The target is a TRAM domain-containing protein from Planctomycetia.

Target sequence: MTAEKFETVLDEIRLRQGTRNPVVQLDTAGRTIRGRVGDFVVDRSSRRPHSPFGIVSIEQPGLVPGPLLLVQVADILEDGVREVPARRAALAGSGV

Starting nanobody, numbered sequentially along the chain: QVKLEESGGGLVQAGGSLRLSCAASERPFDRFQMAWFRQAPGAEREFVAVIVWGADFTYYADSVKGRFTISRDNAKVTVYLQMNNLKREDTAVYFCAVLLLDGYVTIPSGYEYWGQGTQVTVSS

Folding the sequences together gives this model.
Amino acid sequence: MTAEKFETVLDEIRLRQGTRNPVVQLDTAGRTIRGRVGDFVVDRSSRRPHSPFGIVSIEQPGLVPGPLLLVQVADILEDGVREVPARRAALAGSGV
Amino acid sequence: QVKLEESGGGLVQAGGSLRLSCAASERPFDRFQMAWFRQAPGAEREFVAVIVWGADFTYYADSVKGRFTISRDNAKVTVYLQMNNLKREDTAVYFCAVLLLDGYVTIPSGYEYWGQGTQVTVSS
């Protein structure tokens, strides 16, 4: 998926849940990733304005300090961003 | 094969500063991650800092935030670790490592290439 599309989808989830750091599920060709969105960074040094490089950081609970996963947005499938509802995300976070 | 060469380690008094360097023999991809890990005697390797090549993203272990700064020189394919206000607990062998793919950047097992390490010793 493009960095622009990912930013739009993420901002819609942020607005619906009232948080900058929602829990999401990301489907890539190689795996499914579930965790709390940390940062989203776009490298706009690309000379093609419609293909900027995007990276999203995902914090996965269960380890302290929890592992930080970096995901290239280009590896996320076009419909590969799934919202985890805030109620379910809060229960998962509190159970650890 | 990417070869990593660390330098800049040594003996320093507590409160002092050191700058570590890690030169890569070649640029493996347009985008990759370079990190510093450290290992004290009898301990497991612990994450220190990471920088993403191709984006302005850095991340630090809580124990070094505000004291250490990771940076890069793109032309030299070299990463640096500026270590300020050094403490005795910073005494370790410091390793440079490269992660070529998406992965857990804070976990040693995710990294494909490792340097030989450089010793940092902080005296009281």

All structures and binding effects here are model predictions, and experiments might show something different.

Problem: What does p.Gly54Asn, in CDR2, do for the starting nanobody?

Solution: Predicted binding stays about the same. Neither version can be placed reliably on the target, so there are no contacts to compare. The starting nanobody remains the working design.

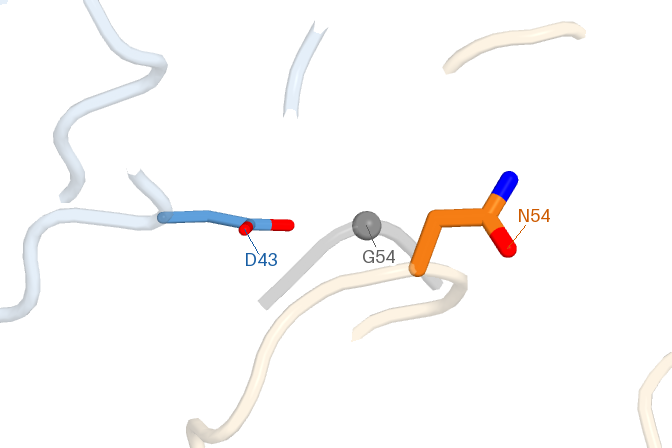
The p.Gly54Asn substitution near target Asp43, with the old residue in gray, the new one in orange and the target's in blue. Dashes in these pictures mark polar contacts in a single prediction; the text goes by what most predictions agree on, which may be fewer bonds.

Problem: How does the nanobody fare with p.Phe57Tyr in CDR2 and p.Val105Ala in CDR3?

Solution: It is predicted to bind much more tightly, and becomes the working design. A defined pose appears: Tyr57 lies against target Asp39, Val41 and Leu70 and hydrogen-bonds to Asp39, while Ala105 pairs backbone to backbone with target Leu68. The added hydroxyl may anchor CDR2, and the smaller alanine may let CDR3 approach the strand, but their effects cannot be separated.

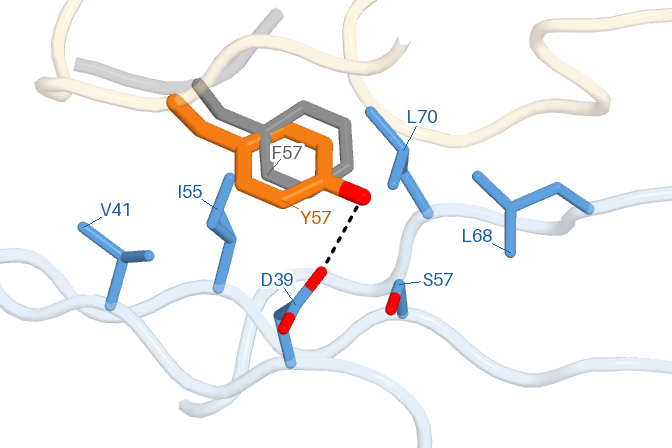
The p.Phe57Tyr substitution among target Asp39, Val41 and Leu70.

Problem: What happens when CDR3 takes p.Leu101Arg, p.Asp102Ser and p.Thr106Val?

Solution: The variant is predicted to bind far more weakly. Leu101 rests against target Phe53, Ile55 and Gln72, whereas arginine only grazes Gln72. Val106 loses threonine's hydrogen bond to the target's Leu68 backbone. Ser102 trades a like-charge encounter with target Asp75 for a hydrogen bond, apparently too little compensation.

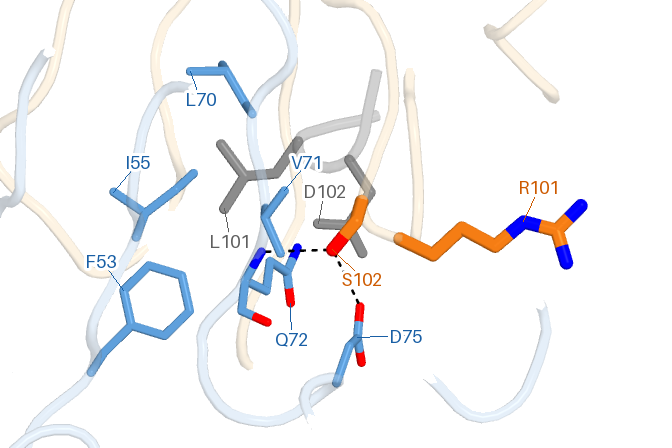
The p.Asp102Ser and p.Leu101Arg substitutions with target Phe53, Ile55, Gln72 and Asp75.

Problem: What is the effect of p.Gly54Trp?

Solution: The model has it binding more weakly. Glycine scarcely reaches the target, while tryptophan covers its Phe53, Ile55 and Gln72. However, binder Arg31, Ala55 and Leu101 each lose a contact on that patch. The large ring seems to displace its neighbors, even though Arg31 finds a salt bridge with target Asp75.

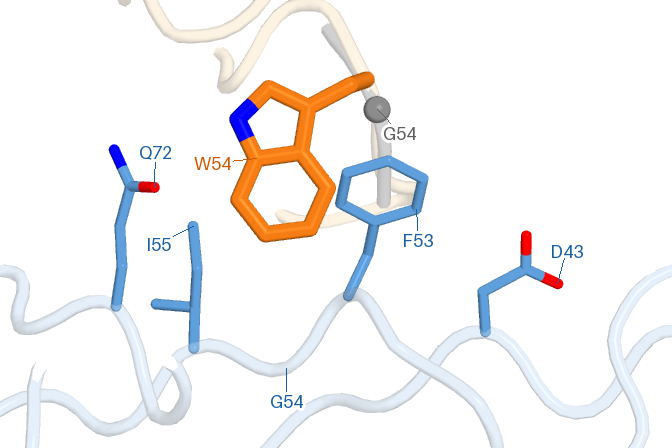
The p.Gly54Trp substitution beside target Phe53, Ile55 and Gln72.

Problem: How do p.Arg31Phe, p.Ala55Trp and p.Gly103Phe, one in each CDR, work together?

Solution: This nanobody is expected to bind more weakly. Phe31 replaces a like-charge approach to target Arg48 with packing, and Trp55 reaches target Asp43 and Gly54. But Phe103 loses glycine's backbone hydrogen bond to target Leu70, and binder Leu101 leaves target Phe53 and Ile55. The added bulk may shift CDR3 along the strand.

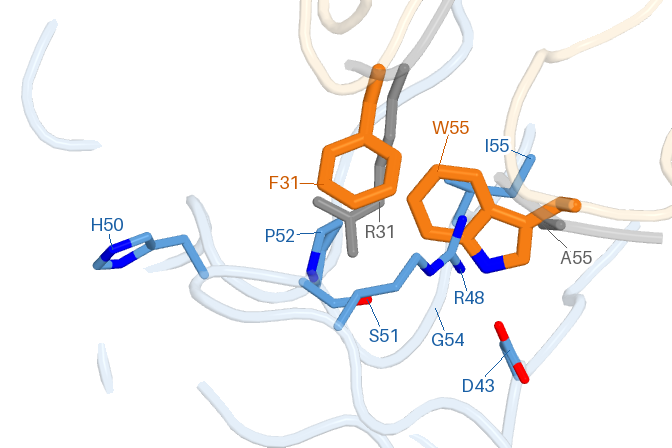
The p.Ala55Trp and p.Arg31Phe substitutions with target Asp43, Arg48, Gly54 and Ile55.

Problem: What follows from p.Val52Asn in CDR2?

Solution: It is predicted to bind much more weakly, with no dependable pose. Valine only brushes target Ile55 and Leu70, so direct contacts hardly explain so large a loss. A polar amide may be costly beside these hydrophobic side chains.

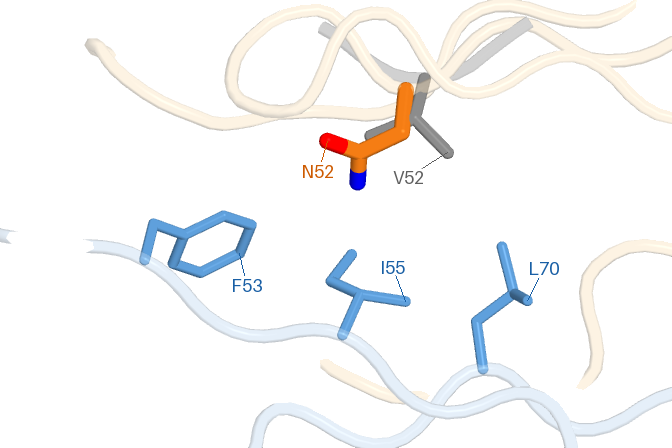
The p.Val52Asn substitution near target Phe53, Ile55 and Leu70.

Problem: What if p.Tyr57Phe is combined with p.Leu101Arg?

Solution: The result is modeled to bind far more weakly, and its placement becomes uncertain. Phenylalanine lacks the hydroxyl for bonding to target Asp39, and arginine puts a charge where leucine meets target Phe53 and Ile55. Either could be responsible.

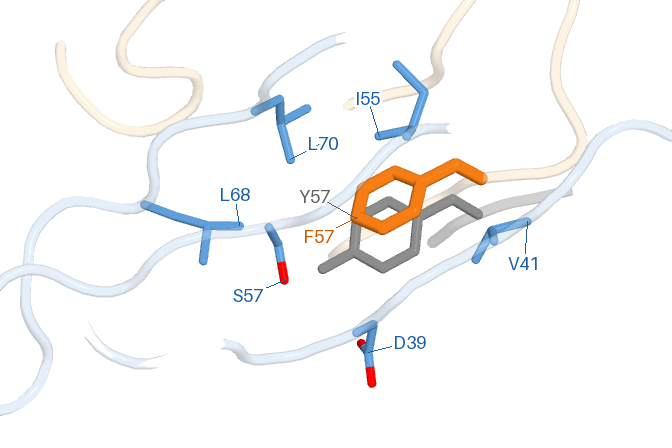
The p.Tyr57Phe substitution with target Asp39, Val41 and Leu70.

Problem: How does the interface respond to p.Tyr104Leu?

Solution: Predicted binding is essentially unchanged, and the working design keeps tyrosine. Leucine holds on to target Leu69 but gives up Pro67 and the hydrogen bond to Gln60. Those contacts look dispensable, or are offset by new ones, such as binder Asp102 against target Val71.

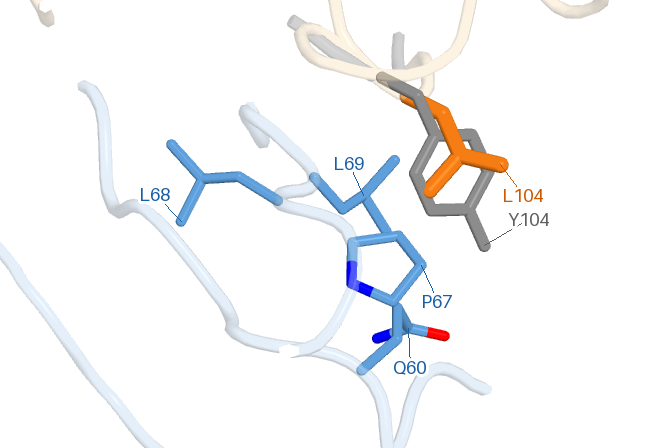
The p.Tyr104Leu substitution beside target Gln60, Pro67 and Leu69.

Problem: What does p.Tyr59Gly do in CDR2?

Solution: With glycine, the nanobody is predicted to bind much more weakly. Tyr59 leans on target Leu68, while glycine makes no lasting contact, and binder Tyr57 loses its hydrogen bond to target Asp39. The ring probably both covers the leucine and steadies CDR2.

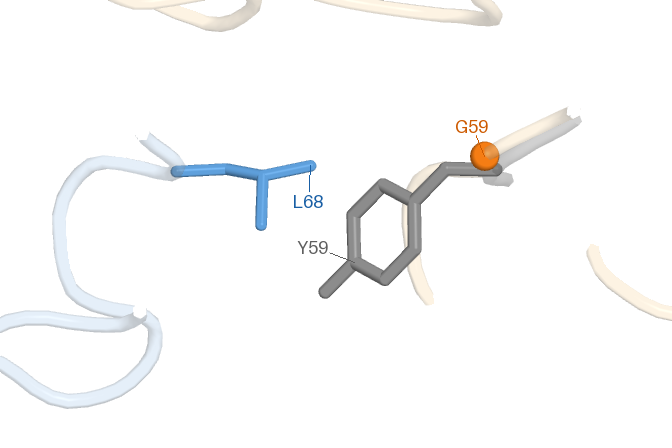
The p.Tyr59Gly substitution next to target Leu68.

Problem: Where do p.Asp56Met, p.Tyr57Gln and p.Asp102Tyr lead?

Solution: The variant is expected to bind far more weakly and has no trustworthy pose. Asp56 hardly meets the target, so likelier causes are removing the Tyr57 ring from target Val41 and Leu70, or disturbing Asp102's hydrogen bonds to target Gln72.

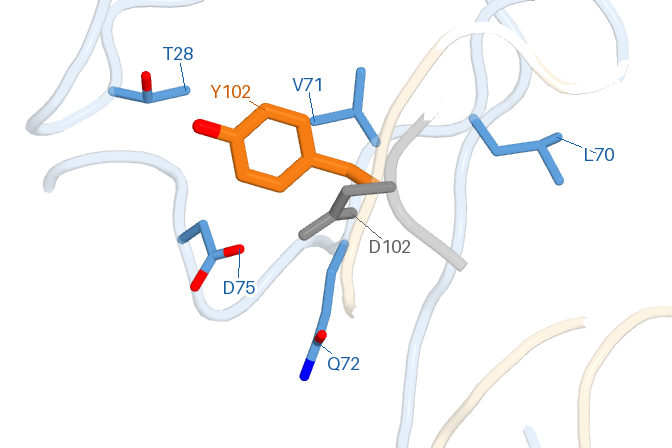
The p.Asp102Tyr substitution near target Val71, Gln72 and Asp75.

Problem: What comes of p.Ala55Ile?

Solution: This version is predicted to bind more tightly and becomes the working design. Alanine touches target Phe53 and Ile55; isoleucine keeps both and adds Val41, Val42 and Asp43. The branched hydrophobic side chain appears to fill spare room without costing its neighbors any contacts.

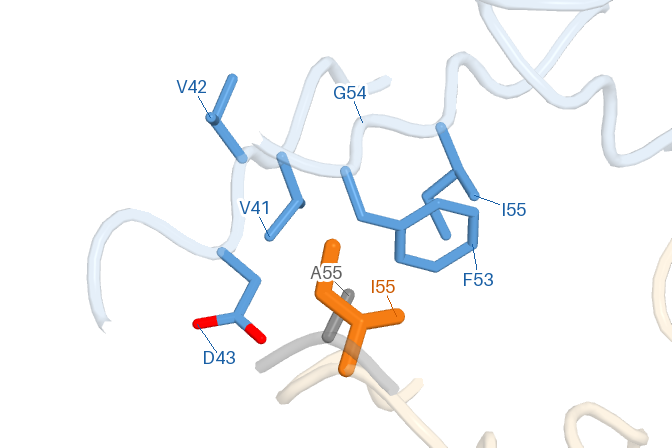
The p.Ala55Ile substitution among target Val41, Val42, Asp43, Phe53 and Ile55.

Problem: How does a trial of p.Phe29Ser, p.Gln33Ala and p.Thr106Asn turn out?

Solution: The nanobody is predicted to bind much more tightly, so all three enter the working design. Asn106 keeps threonine's hydrogen bond to the target's Leu68 backbone, adds one to its Gly66 backbone and nestles against Pro67 and Leu68. An amide suits such exposed backbone, though the CDR1 substitutions may also contribute: position 29 has no stable contact either way, and Ala33 withdraws from target Leu70. The gain comes despite binder Tyr57 losing its hydrogen bond to target Asp39, and Leu101 leaving target Phe53 and Ile55.

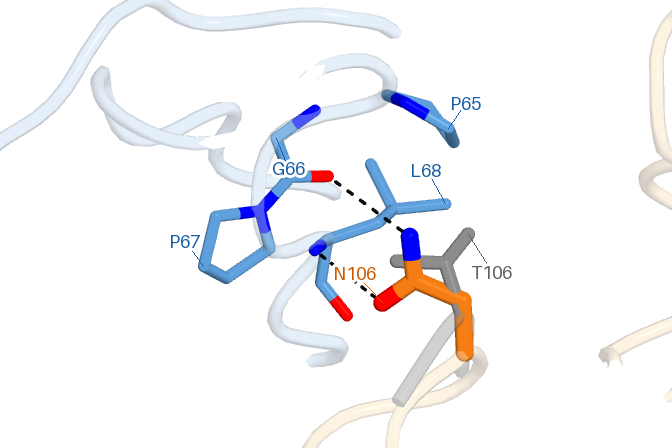
The p.Thr106Asn substitution along target Gly66, Pro67 and Leu68.

Problem: What do p.Asp102Asn and p.Ala105Pro change?

Solution: The pair yields a design expected to bind more weakly. Asn102 hydrogen-bonds to target Asp75, removing a like-charge pairing. Proline, however, has no backbone NH, and alanine's backbone bond to target Leu68 disappears, which is the more plausible cause.

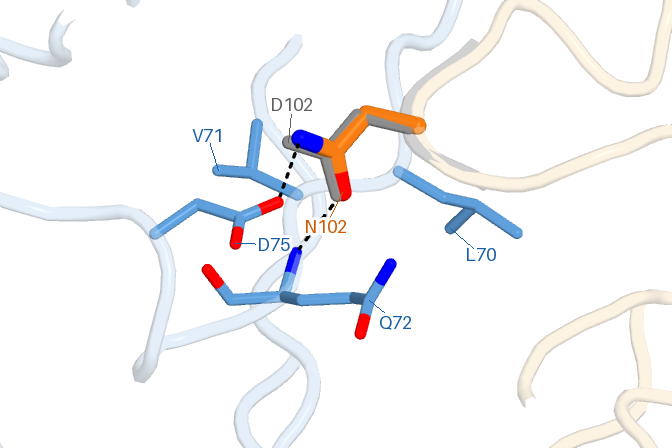
The p.Asp102Asn substitution with target Val71, Gln72 and Asp75.

Problem: What about p.Asp56Ser, p.Asp102Thr and p.Gly103Ser?

Solution: The variant is predicted to bind about as tightly, and is not carried forward. Position 56 still only skims target Val41, and Ser103 preserves the backbone bond to target Leu70. Thr102 gains a hydrogen bond to target Asp75, yet relieving the charge there brings no evident net benefit.

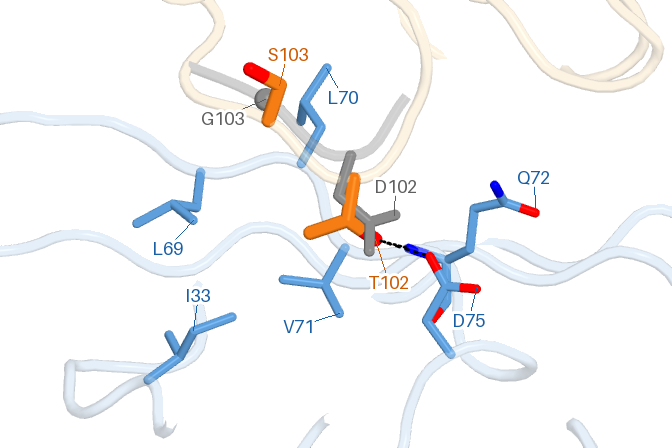
The p.Asp102Thr and p.Gly103Ser substitutions beside target Leu70, Val71, Gln72 and Asp75.

Problem: How does p.Gly54Trp behave alongside p.Tyr104His?

Solution: The model has this combination binding more weakly. Trp54 makes only glancing contact with target Asp43 and His50. His104 retains the hydrogen bond to target Gln60 but packs less against it, and binder Asp102 loses its packing against target Asp75. Tryptophan's earlier showing makes it the stronger suspect.

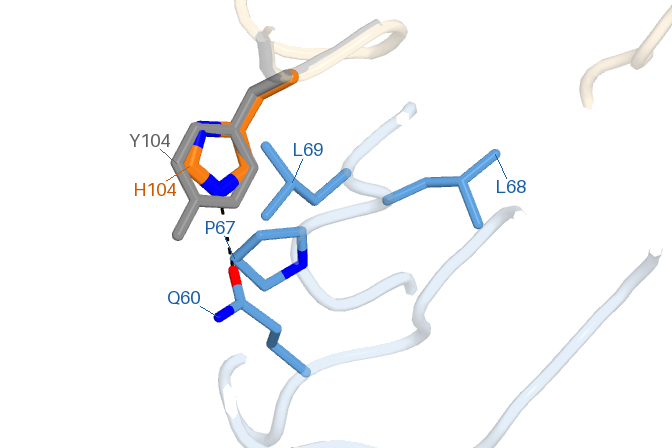
The p.Tyr104His substitution near target Gln60, Pro67 and Leu69.

Problem: What results from p.Asp102Thr with p.Ala105Gly?

Solution: The nanobody is predicted to bind far more weakly and cannot be placed with confidence. Since Thr102 is tolerated in another combination, suspicion falls on Gly105. It removes the methyl group beside target Leu70 and may loosen the backbone that pairs with target Leu68.

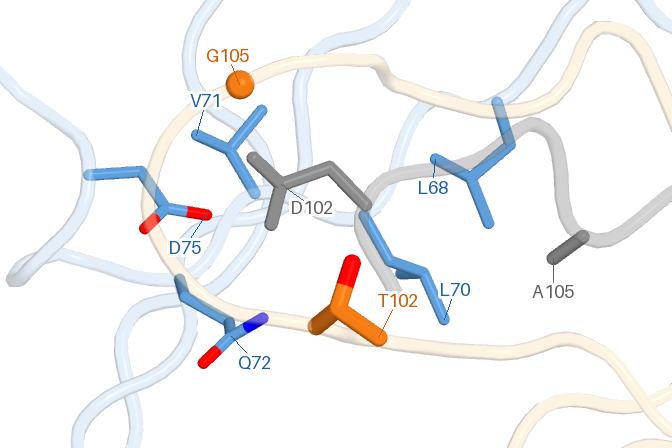
The p.Asp102Thr and p.Ala105Gly substitutions laid onto the earlier design's pose, with target Leu68, Leu70, Gln72 and Asp75.

Problem: How do p.Leu101Ala and p.Asn106Val affect the design?

Solution: It is expected to bind much more weakly, with no settled pose. Alanine is probably too short to replace leucine against target Leu70 and Gln72, and valine's side chain cannot make asparagine's hydrogen bonds to the target backbone. Both losses may matter.

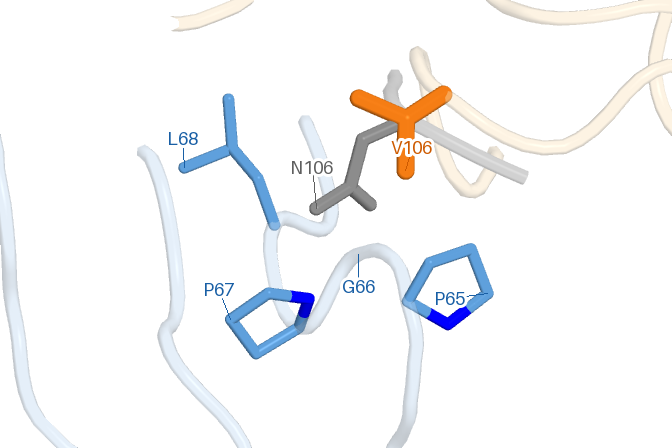
The p.Asn106Val substitution by target Gly66, Pro67 and Leu68.

Problem: What happens with p.Val52Phe, p.Tyr57Trp and p.Tyr104Asn?

Solution: Together they give a variant predicted to bind far more weakly. Phe52 adds contacts with target Ile55 and Leu70, and Trp57 reaches target Leu68 and hydrogen-bonds to Asp39. Meanwhile Asn104 nearly lets go of target Gln60, Pro67 and Leu69, and binder Ile55 and Leu101 each lose a contact. Crowding by the larger rings may compound the loss at 104.

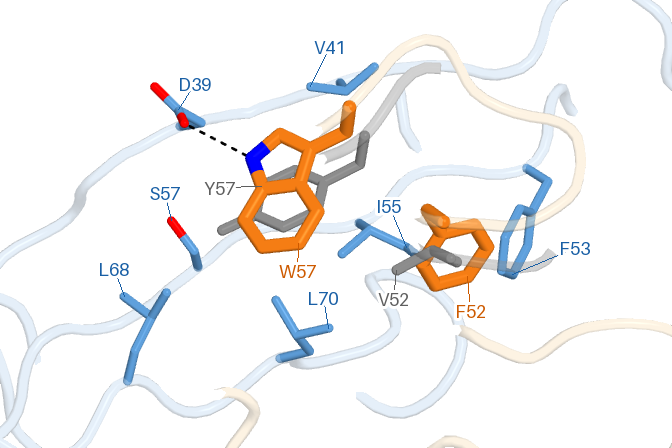
The p.Tyr57Trp and p.Val52Phe substitutions among target Asp39, Phe53, Ile55, Leu68 and Leu70.

Problem: What is the outcome of p.Ile55Asn, p.Leu101Val and p.Asp102Val?

Solution: This design is modeled to bind much more weakly, and its pose is unreliable. Asparagine brings polarity to the patch around target Val41 and Phe53, Val101 shortens the reach toward target Leu70, and Val102 offers no polar group near target Gln72 and Asp75. Any of these could contribute.

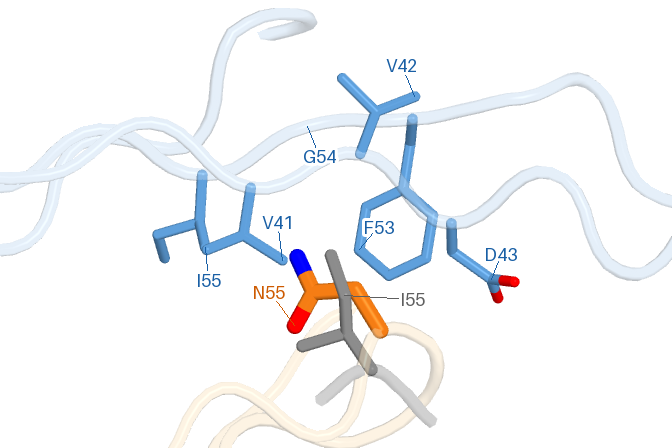
The p.Ile55Asn substitution with target Val41, Val42, Phe53 and Ile55.

The best design overall carries p.Phe29Ser, p.Gln33Ala, p.Ala55Ile, p.Phe57Tyr, p.Val105Ala and p.Thr106Asn. It is predicted to bind much more tightly than the starting nanobody, through a confidently modeled interface.

Final sequence: QVKLEESGGGLVQAGGSLRLSCAASERPSDRFAMAWFRQAPGAEREFVAVIVWGIDYTYYADSVKGRFTISRDNAKVTVYLQMNNLKREDTAVYFCAVLLLDGYANIPSGYEYWGQGTQVTVSS

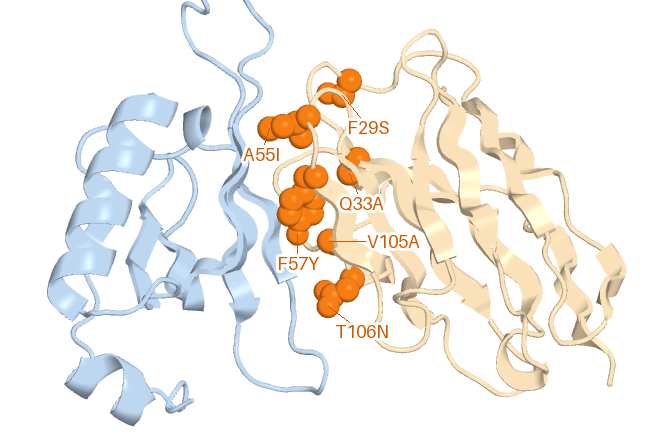
The final complex, with the target in pale blue, the binder in pale orange and side chains that differ from the start as orange spheres.

The predictions favor a binder that covers the target's hydrophobic strands with CDR2 and pairs with their backbone through CDR3. In CDR2, that means valine at 52, a small residue at 54, isoleucine at 55 and tyrosines at 57 and 59, together covering target Val41, Phe53, Ile55, Leu68 and Leu70. Binder Arg31 adds packing against target Phe53 and Gln72.

In CDR3, they favor leucine at 101, a small residue at 103 and alanine at 105 for backbone bonds to target Leu70 and Leu68, and asparagine at 106 for the backbone of target Gly66 and Leu68. Position 102 suits a compact polar residue, and 104 accepts tyrosine or leucine. Many of these preferences are inferred from combined substitutions.

The clearest things to avoid, each tested alone, are asparagine at 52, tryptophan at 54 and glycine at 59. Combined trials also argue against arginine or shorter side chains at 101, a large ring at 103, glycine or proline at 105 and valine at 106. Added bulk seems to help where it fills free space and leaves neighboring contacts intact.